Recognition of a thioredoxin domain-containing protein by a helical minibinder

The target was a thioredoxin domain-containing protein from Betaproteobacteria, with the sequence: MLRIYQILVCCLLSLVLDSGLQAAEQNLSSSFKPESFQAFIDQKTPSMIVFSASYCAHCPAVVRSLAKQSRRMAKPPRLIVVMADELPSQADKNRIYNDVDRLMVFEGSEMAIRHAVNPTWRGLTPFVVLVGKDGRASYFNGQPPGPDLQAWLSQQAP

The starting design was a minibinder of 65 residues: SDYEYAYYIAKQMYKYFQELIKNGGTLEDFEKFMKEYKKYLTKEEYKYYYRYYYKKLKKALRRRR

Predicted complex (target, then binder):
């Protein structure tokens, strides 16, 4: 009786923990707030952040290019896409953003968010930020030049 | 840069389209809008914007009916 009860409680706790972990993973915020950028910097996890918008005709090609170029690495940096206006539809997510590790959208003041990312950024998209494992950020208006991207990718290797 | 010009045109089109919808714009108004901007766009940009804005127009027209 007591041994069976302890096994059942452990199984129930395991199920609750699994559900909580799945819920936490699914509940990862899609909101990109003014404080979100510094949080990514502080993680010191190699990340490629593309600021995009639904009306940004050149953003899909930049996202695809970054995904393709990083795929050659054994451990690619994270590919994060941040929409300035709205999250894409499921169809556009599957067609355009299927290789993206996180898809986010602005929440709060656009001006405060842009200032937190880079005070000189006037909102141009695609805007690409390469965050290194050392927390250093590199900023690009559009597609990073091939040599710059390859050098940065090499620096992020373990 | 090429991205700066493209972004400027994208923002102008976005503002124009919002006004078009606000004023009850028709399919004819939409075709004129796309024709007006075509000369500022590459072929790939035109294709993207036509698809993007036509989808929004269809949604707006359905809501009127």
């Amino acid at each position: 009786m007591l041994r069976i009860y302890q096994i059942l409680v452990c199984c129930l706790l395991s199920l609750v923990l699994d559900s909580g972990l799945q819920a936490a993973e699914q509940n990862l915020s899609s909101s990109f707030k003014p404080e979100s950028f510094q949080a990514f910097i502080d993680q010191k996890t190699p990340s490629m952040i593309v600021f995009s918008a639904s009306y940004c005709a050149h953003c899909p090609a930049v996202v695809r290019s970054l995904a393709k170029q990083s795929r050659r690495m054994a451990k690619p940096p994270r590919l994060i896409v941040v929409m300035a206006d709205e999250l894409p539809s499921q169809a556009d997510k599957n067609r355009i953003y299927n290789d993206v590790d996180r898809l986010m959208v602005f929440e709060g003041s656009e001006m405060a968010i842009r200032h937190a990312v880079n005070p000189t950024w006037r909102g141009l998209t695609p805007f690409v930020v390469l965050v290194g494992k050392d927390g250093r950020a590199s900023y690009f208006n559009g597609q990073p030049p091939g040599p710059d991207l390859q050098a940065w990718l090499s620096q992020q290797a373990p | 840069s090429d991205y700066e010009y493209a972004y400027y045109i994208a923002k102008q089109m976005y503002k124009y389209f919002q006004e078009l919808i606000k004023n009850g714009g028709t399919l004819e108004d939409f075709e004129k809008f796309m024709k007006e901007y075509k000369k500022y766009l590459t072929k790939e940009e035109y294709k993207y914007y036509y698809r993007y804005y036509y989808k929004k127009l269809k949604k707006a027209l359905r809501r009127r009916r």

The site lay mainly on loops of the target. One stretch ran from Ser54 through Tyr55, Cys56 and Ala57 to the helical residues His58 and Pro60, and another ran from Gly123 to Pro126. Charged target residues, including Glu86, Asp92 and Arg95, completed the site. The binder met this surface with its first and third helices.

All structures and outcomes here were computed rather than measured, so every statement about binding is a prediction from a modeled interface. Each candidate was made from the best design so far, called the parent, and compared with it.

1. K11W+Y52H changed both contacting helices. The binder's Lys11, in helix 1, had packed against the target's Tyr55 and hydrogen-bonded to it. Its Tyr52, in helix 3, had lain against the target's Ser54 and Tyr55, with a hydrogen bond to Ser54. The pair seemed to diminish predicted affinity, and the starting design remained the parent. Trp11 still touched Tyr55 and His52 touched Ser54, but neither kept its hydrogen bond, and the shorter histidine no longer reached Tyr55. A new bond from the binder's Tyr49 to the Tyr55 backbone apparently did not compensate, though the loss could not be assigned to either mutation.

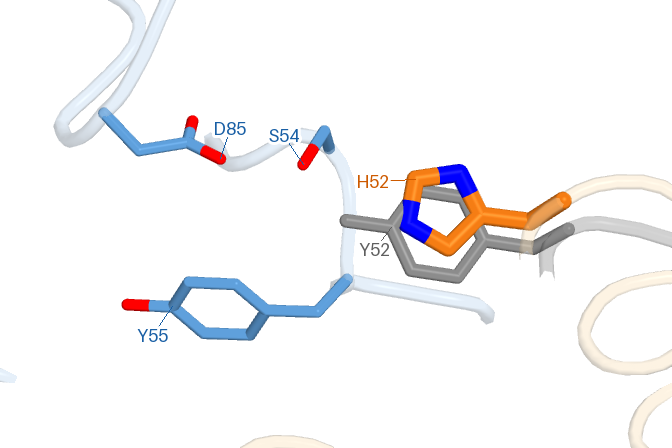
Y52H beside the target's Ser54, Tyr55 and Asp85, with the old side chain in gray, the new one in orange and target residues in blue. Throughout, dashed lines are the polar contacts of just the one model drawn; the description keeps to bonds found in a majority of the models.

2. E4R+Y49R placed arginines in helices 1 and 3, where the binder's Glu4 had rested on the target's Leu124 and its Tyr49 on the target's Ala57. Relative to the parent, the mutations greatly weakened the modeled association, and they were discarded. The binder could not be placed reliably on the target, so no new contacts could be read. Both target partners were nonpolar and may have been poor neighbors for a positive charge, but the two effects were not separated.

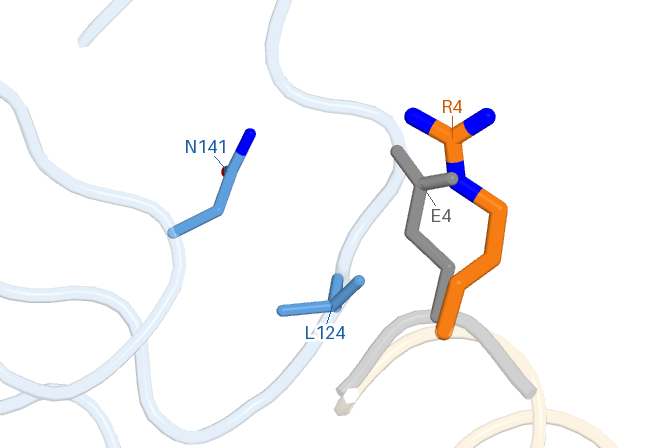
E4R with the target's Leu124 and Asn141.

3. Y49K replaced only the binder's helix 3 tyrosine that had covered the target's Ala57. In this variant, the predicted hold on the target was far weaker, and the parent was retained. Again the binding geometry was uncertain. An alanine methyl group offers a small surface for a flat ring to lie on and nothing to balance a charge, which plausibly made a flexible lysine unsuitable. The same reasoning could apply to Arg49 in the preceding candidate.

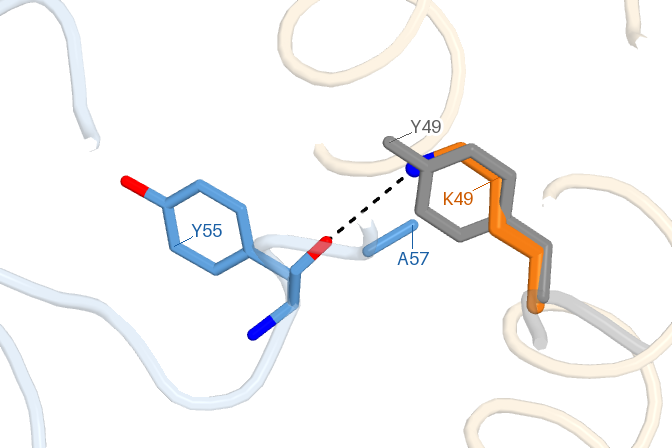
Y49K with the target's Tyr55 and Ala57.

4. Y49H put an imidazole in place of the same tyrosine ring over the target's Ala57. Given this mutation, the binder was expected to bind better, and the candidate became the parent. His49 preserved the Ala57 contact, while the binder's neighboring Tyr48 gained packing against the target's Tyr55. Unlike lysine or arginine, histidine is a flat ring that is usually uncharged. Its smaller size relative to tyrosine may have let helix 3 settle more closely against the loop.

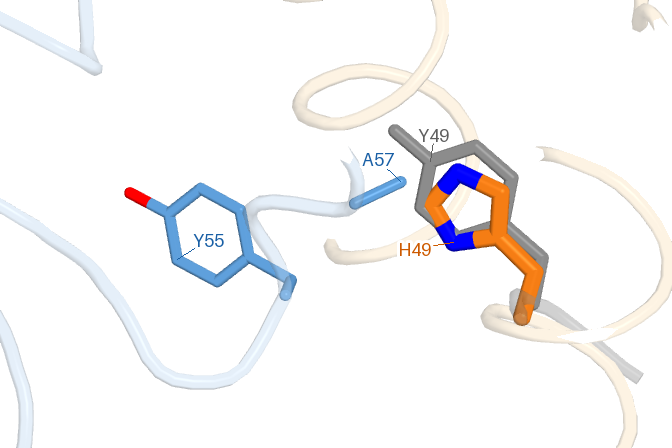
Y49H with the target's Tyr55 and Ala57.

5. K11A+H49Y shortened the binder's Lys11, which had packed on and hydrogen-bonded to the target's Tyr55, and restored tyrosine where His49 had met the target's Ala57. The combination was a large predicted loss for binding and was not kept. Tyr49 touched Ala57 as before, but Ala11 made no lasting contact with the target. Undoing Y49H presumably cost something. The size of the drop suggested an additional penalty for leaving Tyr55 without a partner at position 11.

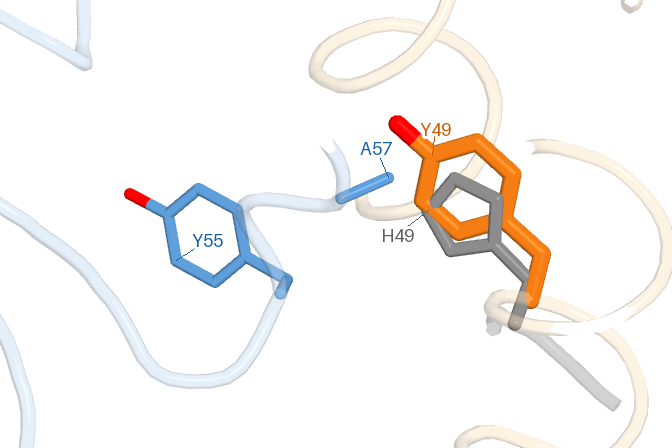
H49Y with the target's Tyr55 and Ala57.

6. K11H+Y48F altered two binder residues around the target's Tyr55. Lys11 had provided packing and a hydrogen bond to that residue. Tyr48, in helix 3, had spread across the target's Tyr55, Cys56, Ala57 and Pro60 and bonded to the backbone of Ser54. The mutations seemed to enhance predicted affinity, and both were carried forward. His11 packed on Tyr55, Phe48 covered Tyr55 through Ala57, and the binder's Tyr7 gained a contact with the target's Thr125. Both hydrogen bonds had gone, so neither appeared essential. A buried polar group must repay the cost of shedding water, and ring packing may have served better here, although neither mutation was tried alone.

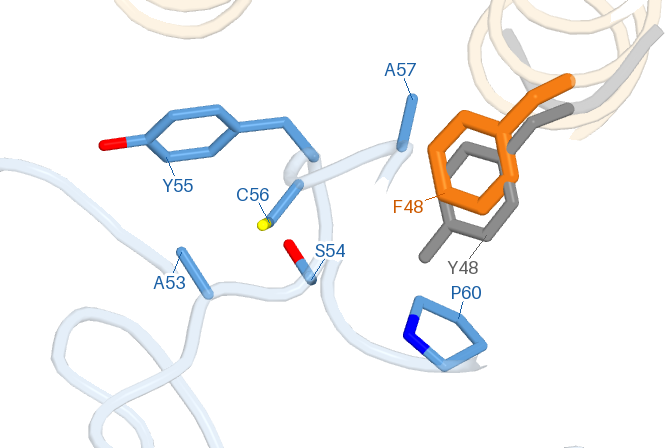
Y48F with the target's Ala53 through Ala57 and Pro60.

7. Y14K exchanged the binder's Tyr14, a helix 1 ring lying against the target's Tyr55, for lysine. Compared with the parent, this weakened the computed association, and it was set aside. Lys14 still reached Tyr55, but elsewhere the binder's Tyr7 lost its contact with the target's Thr125. A narrow, mobile chain probably supported Tyr55 less well than a broad aromatic face.

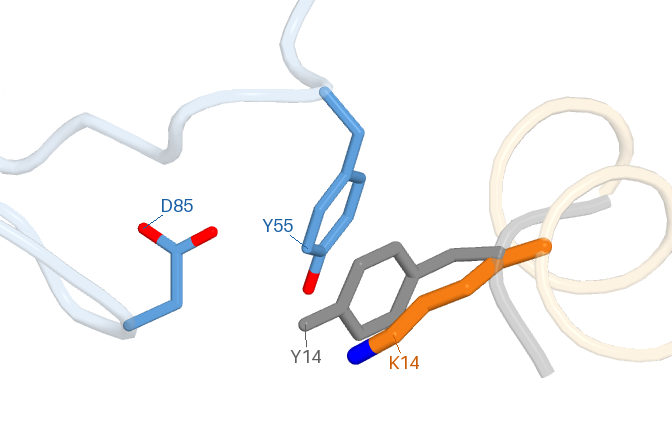
Y14K with the target's Tyr55 and Asp85.

8. Y5R+Y7H+K15L+Y54K changed three positions in helix 1 and one in helix 3. Of these binder residues, only Tyr7 had engaged the target consistently, lying along Gly123, Leu124 and Thr125 and hydrogen-bonding to the Gly123 backbone. The variant's predicted hold was stronger, and it became the parent with all four mutations. His7 packed on Leu124 and bonded to the backbone of Thr125. The binder's Tyr3 moved off the target's His58, Val62 and Gly142 toward Leu124 and Thr125, forming a bond to the Leu124 backbone. Arg5, Leu15 and Lys54 of the binder stayed clear of the target. A closer fit to this loop was a plausible explanation, but indirect effects of those three could not be excluded.

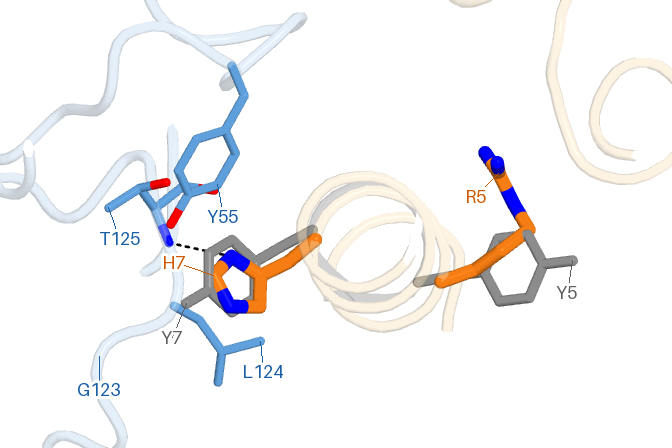
Y7H and Y5R with the target's Tyr55, Gly123, Leu124 and Thr125.

9. H7Y+A10G+R51K+Y53N came next. The binder's His7 had contacted the target's Leu124 and the Thr125 backbone. Its Ala10 and Tyr53 had only grazed the target's Tyr55, and its Arg51 had sat near the target's Arg95. With these mutations the binder was expected to bind about as before, and the parent stood. Tyr7 recovered the bond to the Gly123 backbone, and the binder's Tyr3 returned toward the target's His58. Gly10 still brushed Tyr55, Asn53 lost touch, and Lys51 kept a positive charge near Arg95. The target's loop seemed to accept either ring at position 7, unless opposing effects had canceled.

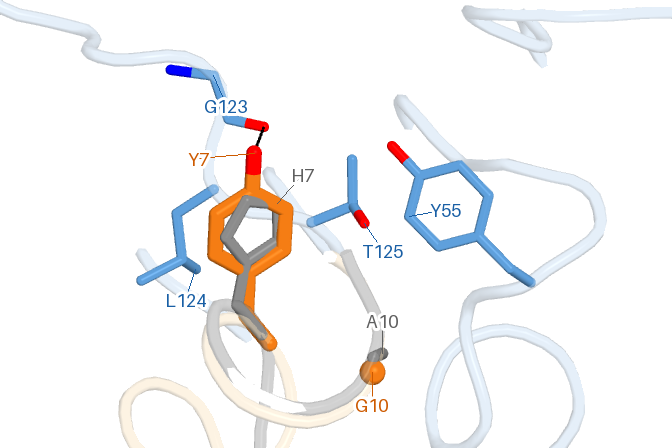
H7Y and A10G with the target's Tyr55, Gly123, Leu124 and Thr125.

10. K39P+K55E involved the binder's Lys39, in helix 2 and away from the target, and its Lys55, in helix 3. The latter had formed a salt bridge with the target's Asp92 while lying near Arg95. The pair was a predicted loss for binding and was dropped. Neither new residue held a contact, and the binder's Tyr3 shifted from the target's Leu124 and Thr125 toward His58. Loss of the salt bridge was a likely cause, although proline could also have disturbed helix 2.

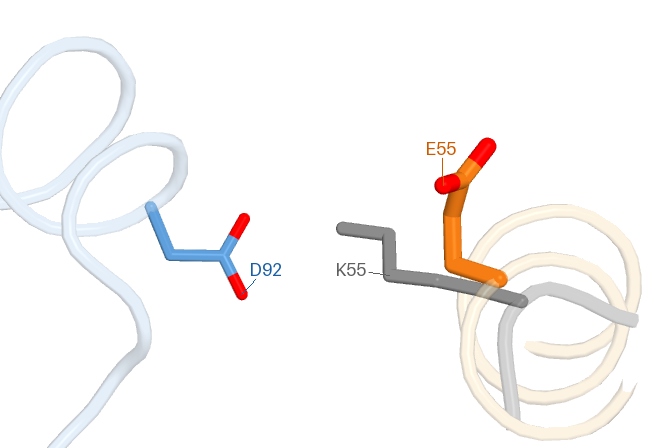
K55E with the target's Asp92.

11. Y14K was tried again, now in the parent from candidate 8, where the binder's Tyr14 still rested on the target's Tyr55. It seemed to diminish predicted affinity sharply and was rejected. Lys14 remained against Tyr55, while the binder's Tyr3 left the target's Leu124 and Thr125 for His58, Gly142 and the Gln143 backbone. A penalty in two different parents supported the inference that Tyr55 favored a ring at this position.

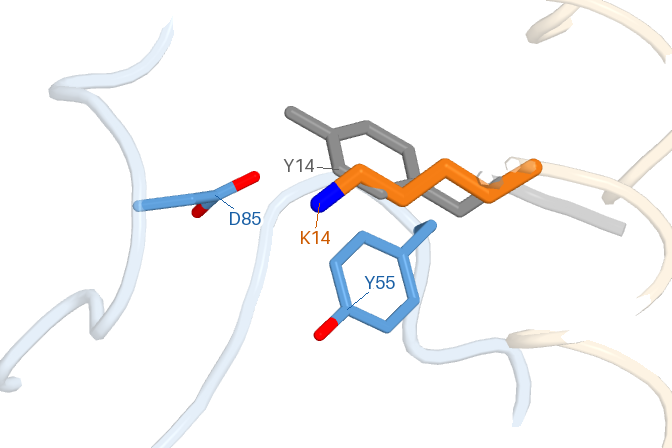
Y14K with the target's Tyr55 and Asp85.

12. K55E alone reversed the charge of the binder lysine paired with the target's Asp92. Relative to the parent, it weakened the modeled association, and lysine was retained. Glu55 found no stable partner, even with the target's Arg95 nearby. The binder's Tyr3 again shifted toward His58, and its His7 gained a hydrogen bond to the target's Thr125. Attraction to Asp92 appeared to matter more than repulsion from Arg95, and this mutation was enough to explain candidate 10 without the proline.

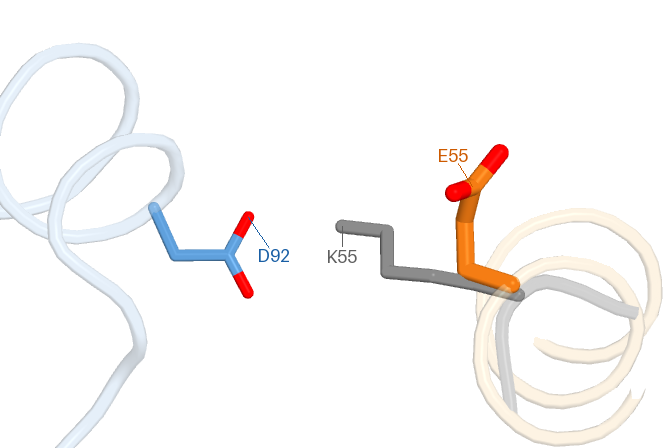
K55E with the target's Asp92.

13. Y14R+F48Y+R51H+K55R changed four interface residues. The binder's Tyr14 had packed on the target's Tyr55, and its Phe48 on Tyr55 through Ala57 and Pro60. Its Arg51 and Lys55 had both lain near the target's Arg95, with Lys55 bridging to Asp92. The variant's computed hold was much weaker, and none of the mutations was adopted. Yet Arg14 touched Tyr55, Tyr48 regained its bond to the Ser54 backbone, and Arg55 kept the salt bridge. His51 made no persistent contact, and the binder's Tyr3 moved toward His58. Losing the ring at position 14 was the likeliest cause given the Y14K results, but it was not isolated.

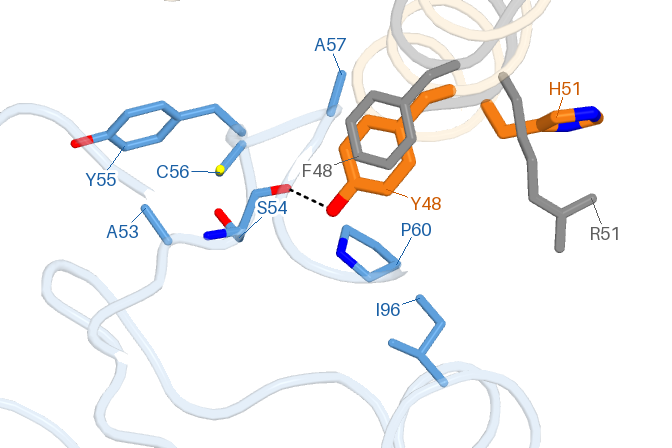
F48Y and R51H with the target's Ala53 through Ala57, Pro60 and Ile96.

14. Y16K replaced a helix 1 tyrosine of the binder that had made no regular contact with the target. The mutated binder was expected to bind worse, so Tyr16 stayed. Lys16 was also out of contact, and the interface changes, chiefly the familiar shift of the binder's Tyr3, gave no clear explanation. Tyr16 may have helped to hold the binder's own helices in place.

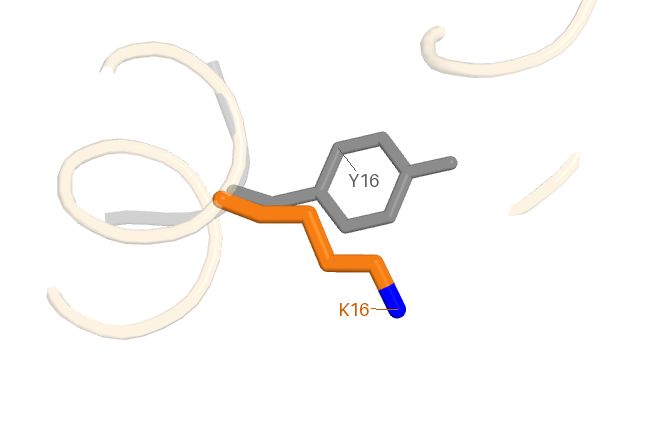
Y16K, with no target residue close enough to be drawn.

15. R51E reversed the charge of the binder's Arg51, which had sat in helix 3 close to the target's Arg95. The mutation was roughly binding-neutral in the prediction, and the parent was unchanged. Glu51 removed the meeting of like charges but formed no steady salt bridge in its place. Water may have screened these charges enough that their sign mattered little.

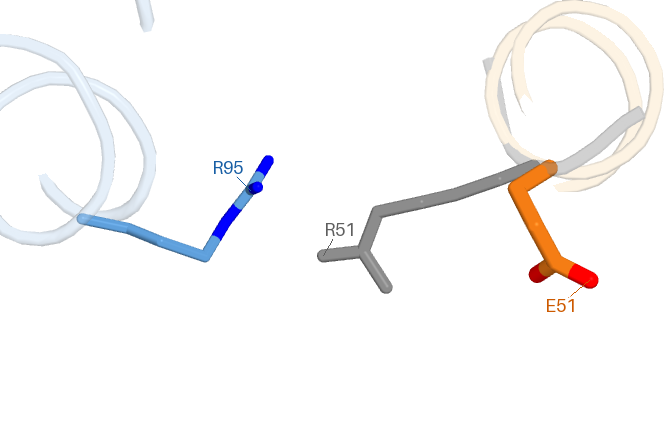
R51E with the target's Arg95.

16. Y14M offered an uncharged, nonpolar chain in place of the binder's Tyr14 against the target's Tyr55. It seemed to diminish predicted affinity greatly and was not retained. Met14 touched Tyr55, and no other contact changed. Added positive charge therefore could not be the whole explanation at this position. Lysine, arginine and methionine all lacked a rigid aromatic face, which suggested that the shape of the contact mattered.

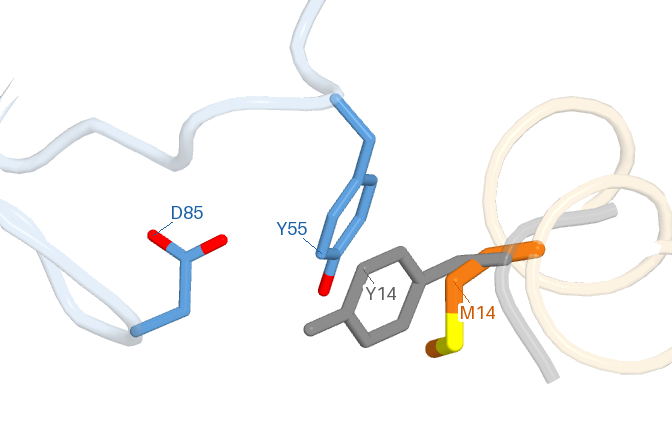
Y14M with the target's Tyr55 and Asp85.

The best design overall was candidate 8, which carried Y5R+Y7H+K11H+K15L+Y48F+Y49H+Y54K. Its interface was modeled with confidence, and it was predicted to bind far better than the starting design. Its sequence was: SDYERAHYIAHQMYLYFQELIKNGGTLEDFEKFMKEYKKYLTKEEYKFHYRYYKKKLKKALRRRR

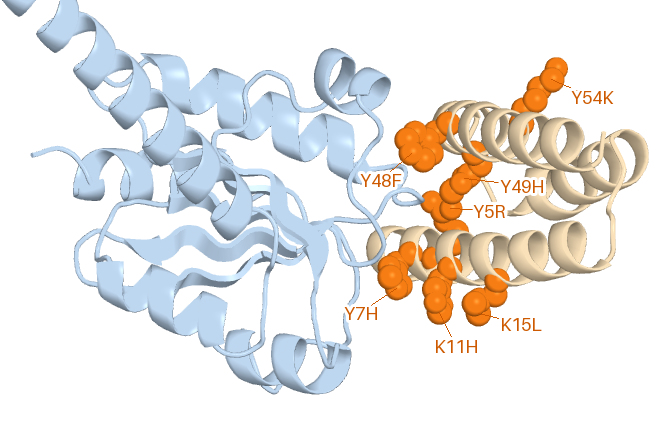
The whole final complex, with the target in pale blue, the binder in pale orange and side chains that differ from the start as orange spheres.

The predictions favored a binder that surrounded the target's Tyr55 and the adjoining loop with rings. Binder position 14 showed the clearest preference, for tyrosine, and position 49 did best with a compact histidine over the target's Ala57. His11 and Phe48 were favored as a pair, while Tyr52 supplied packing and a hydrogen bond to the target's Ser54. At the target's Leu124 loop, the best design used Tyr3, His7 and Tyr8, with tyrosine apparently also acceptable at position 7.

Among the polar contacts, the predictions favored a positive residue at binder position 55 facing the target's Asp92, whereas position 51 tolerated either charge. The binder's Glu45 and Lys56 paired with the target's His58 and Glu86 but were never varied. The changes to avoid were flexible chains at position 14, long cationic chains at 49, an acid at 55, lysine at 16 even though it lay outside the interface, and probably a side chain at 11 too short to reach Tyr55.